# Designing a minibinder against a bacterial EthD domain-containing protein

The target is an EthD domain-containing protein from bacteria.

Target sequence: MIFMSQSGITDPKQQAAWDRWYLDHLQVMLTVDGIESAQRFELLQGHASPSLAIYSIASPEVFQDAYYLRIRGMGAWLPLIDREHYHRNLFTGLDIAPEVPDTGVLLVADRHEPEPMRAGSVWTWLEAAGLDRSTPYRGIAVVPSASALDVPGTDVASYRPVTGRLCA

Starting binder sequence: SRELTPEEREEFERQVALLEERIDVLARKDPEQASIIRFFLDLIFYAIESGEITLEDFKDANILKRYFGPKEMKAILALINQ

The predicted pose of the binder on its target:
């Protein structure tokens, strides 16, 4: 299953400190039993949350784990989190999130149902399975080299990886 | 602020799991309201974990009013009292 945490902060002066905290937070999340990988992204283009973290999880039971409940979420950063950007979604359709290389881009498209996408990228459609259910379906595509990316439409978000795909 | 006792932590974890399940049900029919409630519950859960408020305060409508408007209060009380 795929867990996606979308967020952003309201104070640009705190961005660097938050990004440093988030790198440590990904490592802490990977110590939870059943969280198997993590990769964080920043928005390049589109109408979406500035920050996206993607985790591979074994099952929804991760969210009921006592240790997860102690370390989860934005913690002390919550007062600076922009509510309009804060979404947590659980999806089915993949067991392990694809790795996006340093030079690559992740494309994200939210839809009421899976649909044909423009040629040049391989799209995987994920189905909402829990948490916020912000969209019924989320399409993702990995573009291995940003230099080959055509400008996506306004209904497709593009993300740059800010970490490697970290593994448990 | 103070750390939760083992008994308080067990009760806290049980309450969190129950409310998350009820919010998941709400999200199927009103995902926008569920997202709002989940965000503000995260603020409250952090305040409990940090010792700023007690687990008993979480069930107090007067304390919840500090975090929610009237519409959200009605929705969250319905979830708590299921």
């Amino acid at each position: 299953m795929i867990f996606m945490s979308q967020s952003g902060i309201t104070d640009p002066k705190q961005q660097a400190a938050w990004d440093r905290w988030y790198l440590d937070h990904l490592q802490v999340m990977l110590t939870v039993d059943g969280i198997e990988s993590a990769q964080r992204f920043e928005l390049l283009q589109g109408h979406a949350s500035p920050s996206l973290a993607i985790y591979s999880i074994a099952s929804p039971e991760v969210f009921q784990d006592a240790y997860y409940l102690r370390i989860r979420g934005m913690g002390a950063w919550l007062p600076l989190i922009d509510r309009e950007h804060y979404h947590r979604n659980l999806f089915t359709g993949l067991d392990i999130a694809p790795e996006v290389p340093d030079t690559g881009v992740l494309l994200v498209a939210d839809r009421h149902e899976p649909e044909p996408m423009r040629a040049g990228s391989v799209w995987t459609w994920l189905e909402a399975a829990g948490l916020d259910r912000s969209t019924p379906y989320r399409g993702i595509a990995v573009v291995p080299s940003a230099s080959a990316l055509d400008v996506p439409g306004t209904d497709v978000a593009s993300y740059r990886p800010v970490t490697g795909r970290l593994c448990a | 602020s103070r750390e939760l006792t083992p008994e308080e932590r067990e009760e806290f974890e049980r309450q969190v799991a129950l409310l998350e399940e009820r919010i998941d049900v709400l999200a199927r029919k009103d995902p926008e309201q569920a997202s709002i409630i989940r965000f503000f519950l995260d603020l409250i859960f952090y305040a409990i974990e940090s010792g700023e408020i007690t687990l008993e305060d979480f069930k107090d409508a007067n304390i919840l009013k500090r975090y929610f408007g009237p519409k959200e209060m009605k929705a969250i009380l319905a979830l708590i009292n299921q």

All structures and binding effects described here are computational predictions, not measurements.

## Helix 2 and its neighbours on helix 1

Q: Does binding to the target get worse or better with the binder substitution F39A?

A: Much worse, according to the prediction. In the starting design, our first baseline, F39 sits on helix 2 and rests against the target's I81, R83 and Y86. With alanine there, the binder has no reliable modelled placement. A methyl group probably cannot fill the space that the aromatic ring occupies, and F39 stays.

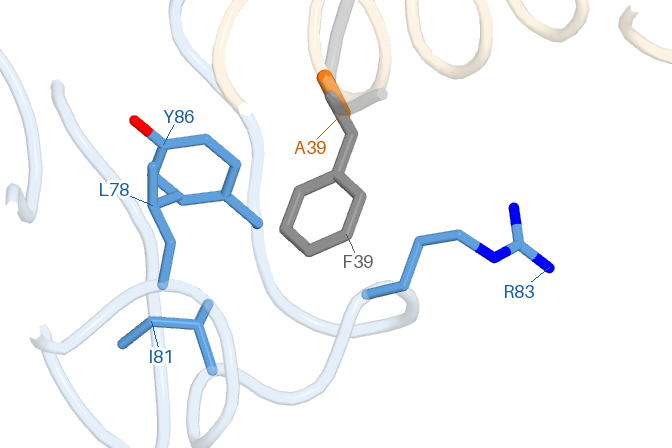
F39A is overlaid on the baseline pose near target L78, I81, R83 and Y86, with the old side chain in gray, the new one in orange and target residues in blue. The close-ups each come from a single predicted structure, whose polar contacts are dashed; the text goes by what most predictions agree on, which may be fewer bonds.

Q: What happens to binding when the binder carries A27D and E49W?

A: Predicted binding deteriorates sharply, so neither is kept. In the baseline, A27 on helix 1 lies against target R133, while E49 on helix 2 only grazes target R70. Aspartate might seem a natural partner for arginine, but the variant yields no trustworthy complex, and the effects of the two substitutions cannot be separated.

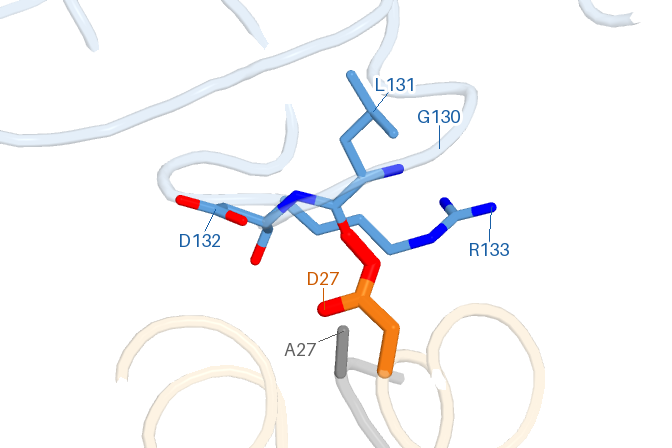
A27D is shown with target G130, L131, D132 and R133.

Q: Weaker or stronger: the binder with R38W and D42E?

A: Neither, by prediction, so the baseline stands. On helix 2, R38 forms a salt bridge with target D132 and a hydrogen bond to the backbone of L131, but lies near the target's like-charged R88. Tryptophan replaces these interactions with packing against L131 and D132.

Binder D42 pairs with target R72 and R88. Glutamate gives up those salt bridges, keeps contact with target L78 and Y86, and hydrogen-bonds to the backbone of target M74. Binder D24 also gains a salt bridge to target R133. The gains and losses may roughly cancel.

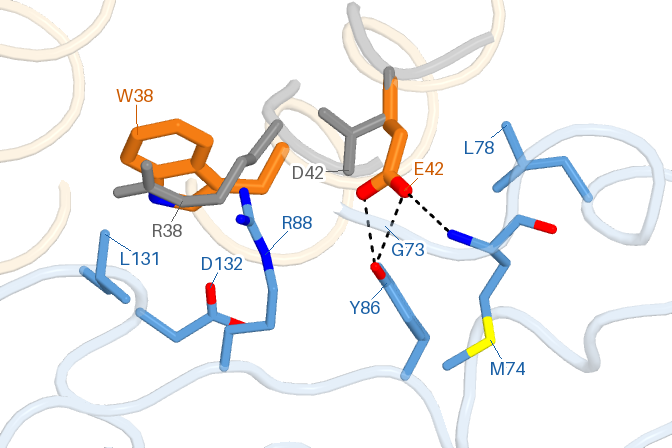
R38W and D42E appear among target M74, L78, Y86, R88, L131 and D132.

Q: Is the pair D24H and F39E expected to enhance or reduce affinity?

A: It is expected to reduce it, and is dropped. D24 on helix 1 makes only glancing contact with target L131 and R133, whereas F39 is well packed. The variant's binding position is uncertain. Trading a hydrophobic ring for a charge is a plausible cause, though H24 may contribute.

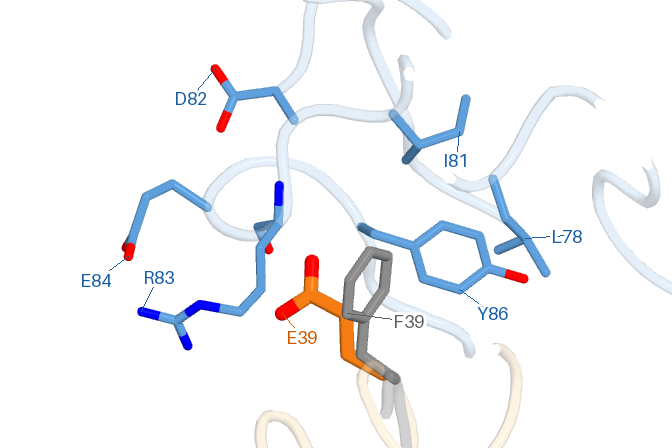
F39E is overlaid on the baseline pose beside target L78, I81, R83 and Y86.

Q: Do R38N and Y46A make binding worse or better?

A: Worse, the prediction says, and both are set aside. These helix 2 substitutions shorten the side chains that reach target L131 and D132 (from R38) and G75 and A76 (from Y46). No convincing bound arrangement emerges, possibly because too much contact surface is removed at once.

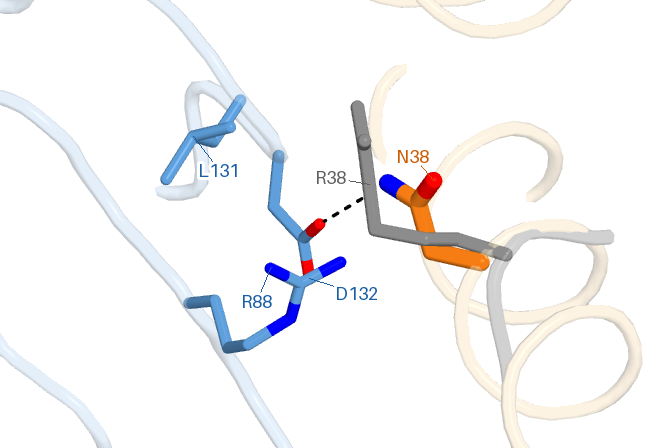
R38N is shown with target R88, L131 and D132.

Q: How does binding respond to R9W with F39P?

A: Modelled binding falls steeply, leaving the baseline in place. R9 on helix 1 normally lies against target R70, and F39 against target I81, R83 and Y86, but this variant cannot be placed with confidence. Proline removes the ring and lacks the backbone NH needed for helical hydrogen bonding, making it the likelier culprit.

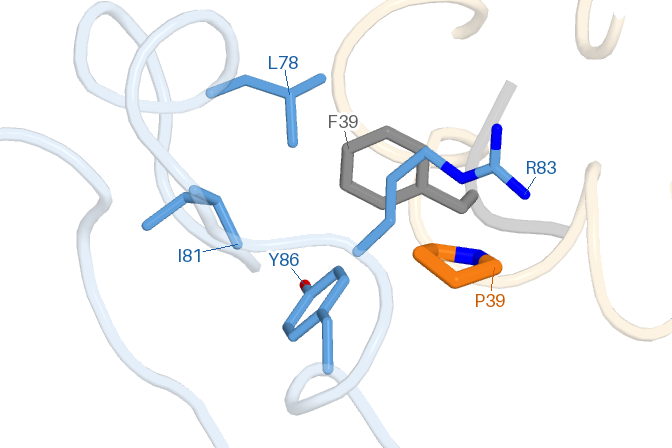
F39P appears beside target L78, I81, R83 and Y86.

## Around target L69, R72 and L78

Q: Is the binder weaker or stronger with E20R?

A: It is predicted to be much weaker, and the substitution is discarded. E20 on helix 1 forms a salt bridge with target R72. Reversing its charge leaves no dependable model of the complex, plausibly because the two arginines repel each other.

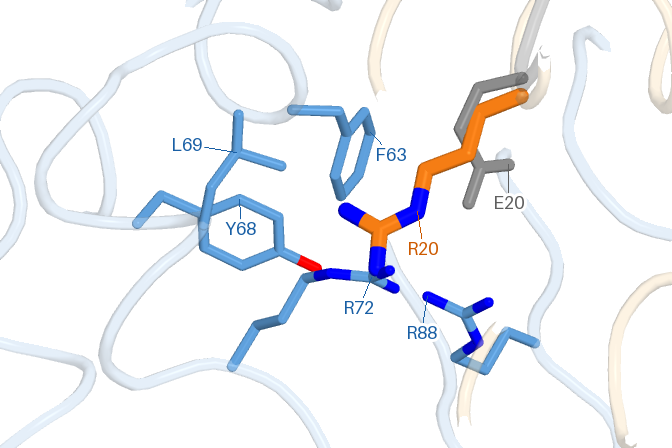
E20R is overlaid on the baseline pose near target F63, Y68, L69, R72 and R88.

Q: Should we expect E20Q to enhance or reduce affinity?

A: It is expected to enhance it, and E20Q joins the baseline. The salt bridge to target R72 disappears, and glutamine only brushes that residue, so the contacts do not explain the gain. The result does suggest that arginine's problem here is its positive charge or bulk, since the salt bridge itself is dispensable.

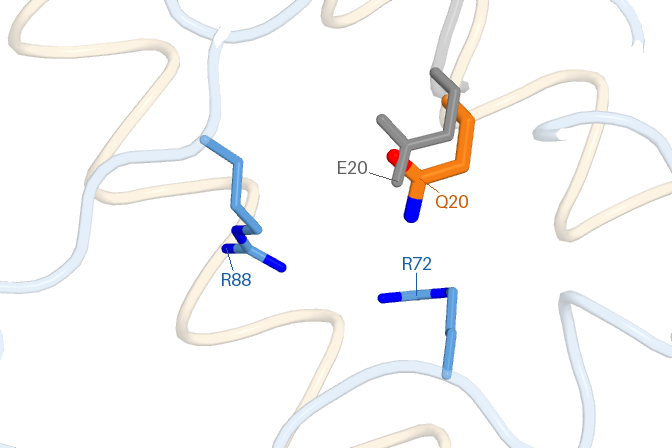
E20Q is shown with target R72 and R88.

Q: What happens to binding with A17I and L43V?

A: Predicted binding improves greatly, and both enter the baseline. On helix 1, A17 hardly reaches target L69, whereas isoleucine packs against both L69 and Q64. On helix 2, shortening L43 to valine loosens its contact with target L78. Filling space beside a target leucine with a larger hydrophobic side chain is an appealing explanation, but neither substitution is tested alone.

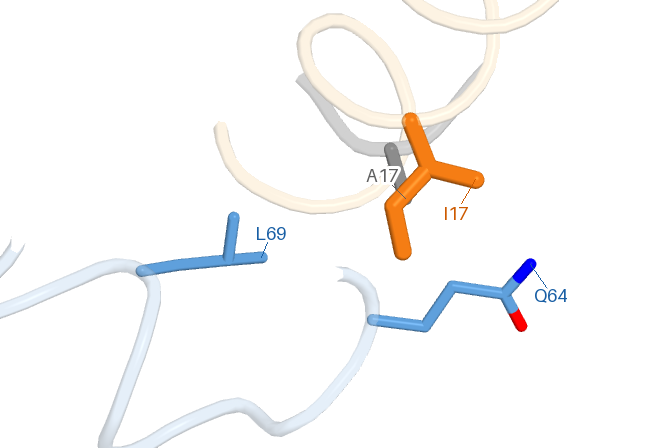
A17I appears beside target Q64 and L69.

## The aromatic side chains and the face of helix 1

Q: Weaker or stronger: the binder with F39Y and D42F?

A: Far weaker in the prediction, so neither carries forward. The variant has no well-defined placement on the target. Phenylalanine cannot reproduce the salt bridges from binder D42 to target R72 and R88, and tyrosine adds a hydroxyl where F39 meets target I81, R83 and Y86. The earlier variant containing D42E also loses those bridges yet holds level, so crowding or the loss of a polar group may matter more.

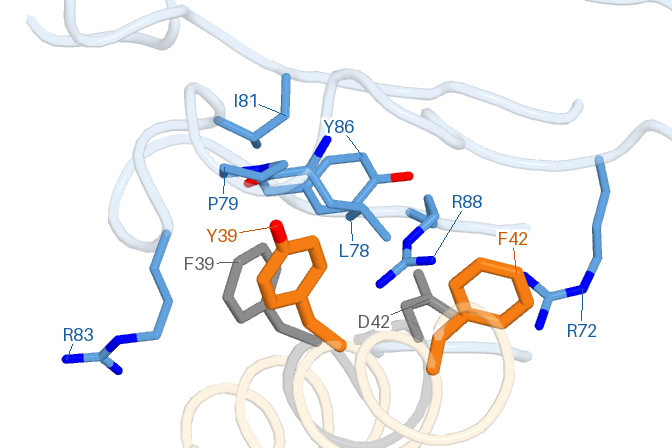
F39Y and D42F are overlaid on the baseline pose among target R72, L78, I81, R83, Y86 and R88.

Q: Are R9W and E13N together expected to raise or lower affinity?

A: They are expected to do neither, and the baseline is unchanged. Tryptophan removes the binder's positive charge beside target R70 and packs against that residue. One turn along helix 1, asparagine keeps E13's contact with target L69 but loses A66. These changes may be minor, or may offset each other.

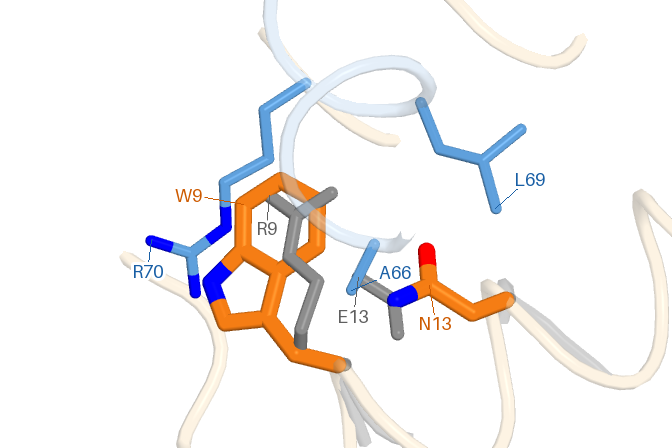
R9W and E13N are shown with target A66, L69 and R70.

Q: Does binding get worse or better with E13F and F39D?

A: Much worse, as computed, and both are dropped. Binder F13 adds target R70 to the existing A66 and L69 contacts, and D39 forms salt bridges with target R83 and R88. Binder D42 gains a hydrogen bond to target Y86, and binder F45 meets target L69.

However, position 39 no longer packs against target I81 and Y86, and binder F40 loses target R83. Together with F39A, this suggests that new charge pairs are a poor replacement for aromatic packing here, perhaps because a carboxylate is costly to remove from water.

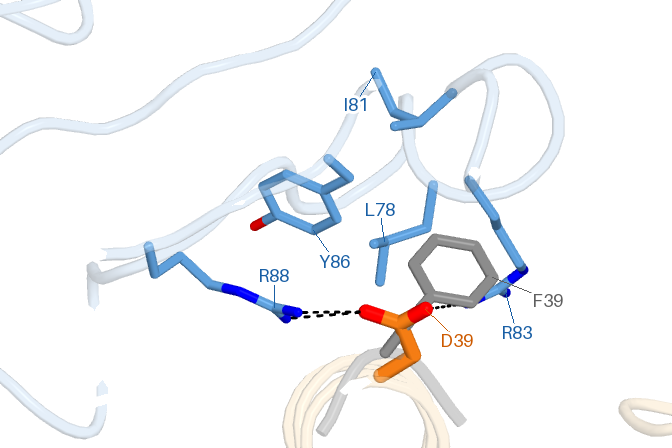
F39D appears among target L78, I81, R83, Y86 and R88.

Q: What do A27L and Y46M do to binding?

A: Predicted binding deteriorates badly, so the baseline holds. Binder A27 fits against target R133, and Y46 now covers target G75, A76 and L78. No credible complex is found for the variant. Leucine may be too bulky for its site, or flexible methionine may cover the target less well than a flat ring.

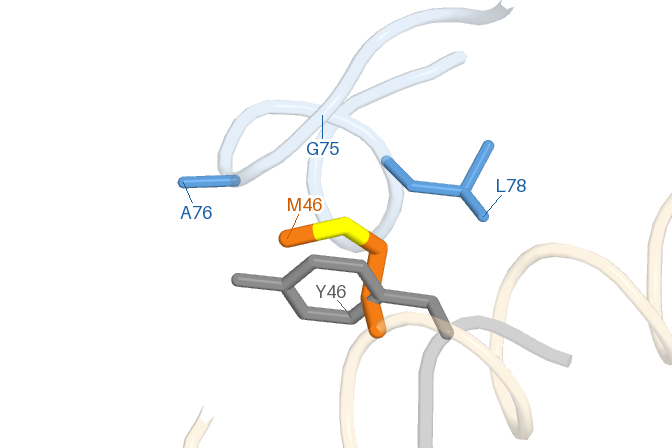
Y46M is shown with target G75, A76 and L78.

Q: Is the binder weaker or stronger with D24E and Y46A?

A: Much weaker, by prediction, and neither is retained. Where binder D24 only skims target L131, the longer glutamate hydrogen-bonds to its backbone, touches target G130 and forms a salt bridge with target R133. Meanwhile, alanine at 46 loses target G75 and A76 and scarcely reaches L78. The missing ring probably outweighs the polar gains, which fits the other variants replacing Y46, although each carries a second substitution.

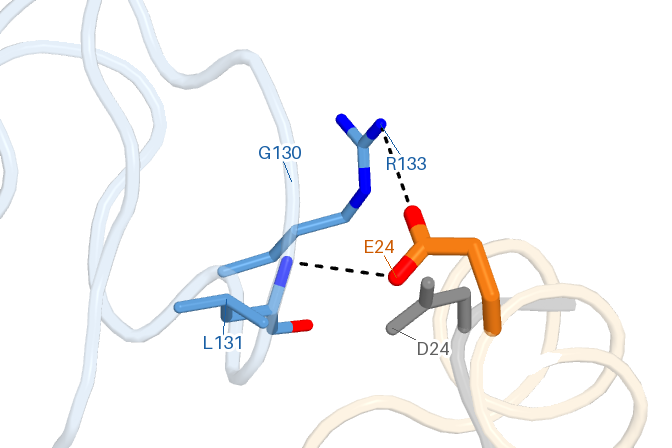
D24E appears beside target G130, L131 and R133.

## The edges of the interface

Q: Is E13N with V16I expected to enhance or reduce affinity?

A: It is expected to enhance it, and both helix 1 substitutions join the baseline. N13 again keeps target L69 and gives up A66. Isoleucine at 16, like valine, only lightly touches target L69 and R72, while binder R9 gains packing against target R70. These contacts offer no clear explanation. E13N is neutral alongside R9W, which hints at a role for V16I or for this particular combination.

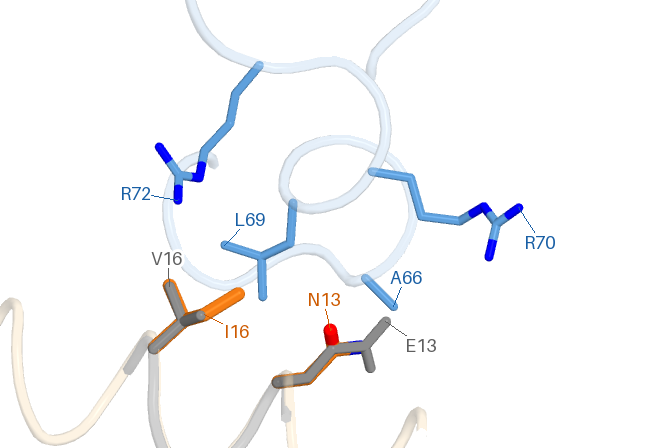
E13N and V16I are shown with target A66, L69, R70 and R72.

Q: Is binding worse or better with R9W and A34V?

A: Worse, the prediction indicates, so neither is adopted. W9 keeps contact with target R70 without the like charge. On helix 2, A34 has no lasting target contact, but valine presses against target D132. Neighbouring binder S35 loses its hydrogen bond to D132 and touches target H87 instead. Exchanging a carboxylate's polar partner for a nonpolar neighbour may account for the decline.

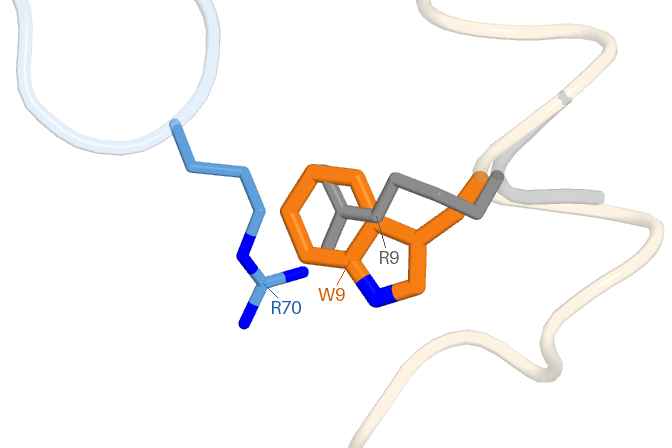
R9W appears beside target R70.

Q: What happens when the binder carries A34V and E49S?

A: Modelled binding drops sharply, and the baseline remains. Serine loses E49's faint contact with target R70. V34 again meets target D132, and the hydrogen bond from binder S35 again disappears, although binder D42 gains one to target Y86. The repetition casts suspicion on valine, but E49S may add to the damage, as the variant containing E49W also fares very poorly.

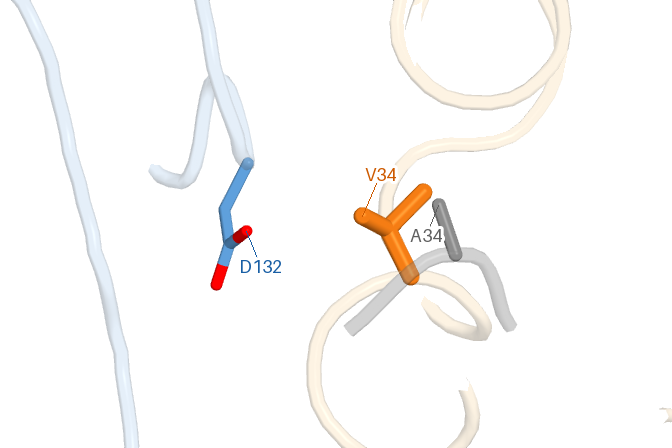
A34V is shown with target D132.

Q: Weaker or stronger: the binder with E11K and E56D?

A: Neither, as predicted, and they are not carried forward. Binder position 11 on helix 1 and position 56 in a loop make no persistent target contact before or after substitution, which probably explains the level result.

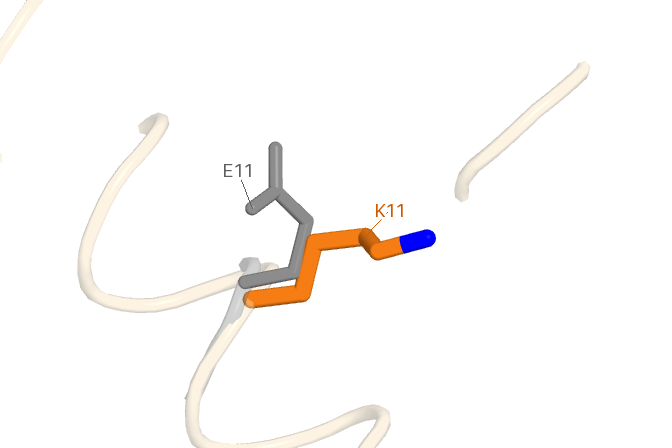
E11K is shown, with no target residue near enough to draw.

## What this target wants from a binder

The best design carries E13N, V16I, A17I, E20Q and L43V. It is predicted to bind far better than the starting design, and its interface is modelled with confidence.

Final binder sequence: SRELTPEEREEFNRQIILLQERIDVLARKDPEQASIIRFFLDVIFYAIESGEITLEDFKDANILKRYFGPKEMKAILALINQ

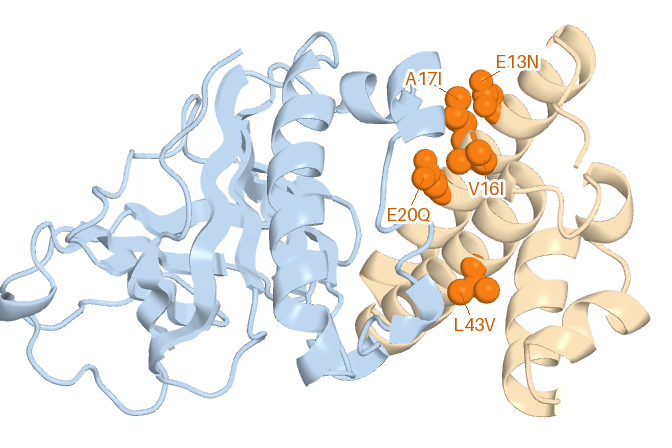
The final complex shows the target in pale blue and the binder in pale orange, with side chains that differ from the start as orange spheres.

The predictions favor aromatic packing from binder helix 2: phenylalanine at 39 against target L78, I81, R83 and Y86, and tyrosine at 46 across target G75, A76 and L78. The case for F39 is firmer because it includes a single substitution. Around these rings, the best design pairs binder D42 with target R72 and R88, and binder S35 and R38 with target D132. There is some latitude, since W38 with E42 does about as well in an earlier baseline.

On helix 1, the predictions favor neutral glutamine at 20 near target R72, and hydrophobic isoleucines at 16 and 17 near target L69. The support for I16 comes jointly with N13, and that for I17 jointly with V43.

They argue against arginine at 20 and against removing either ring. More tentatively, because the evidence comes from paired substitutions, they favor keeping small alanines at 27 and 34 and acidic side chains at 42 and 49. Extra contacts alone are a poor guide: variants that gain salt bridges while surrendering aromatic packing at 39 or 46 are predicted to bind much more weakly.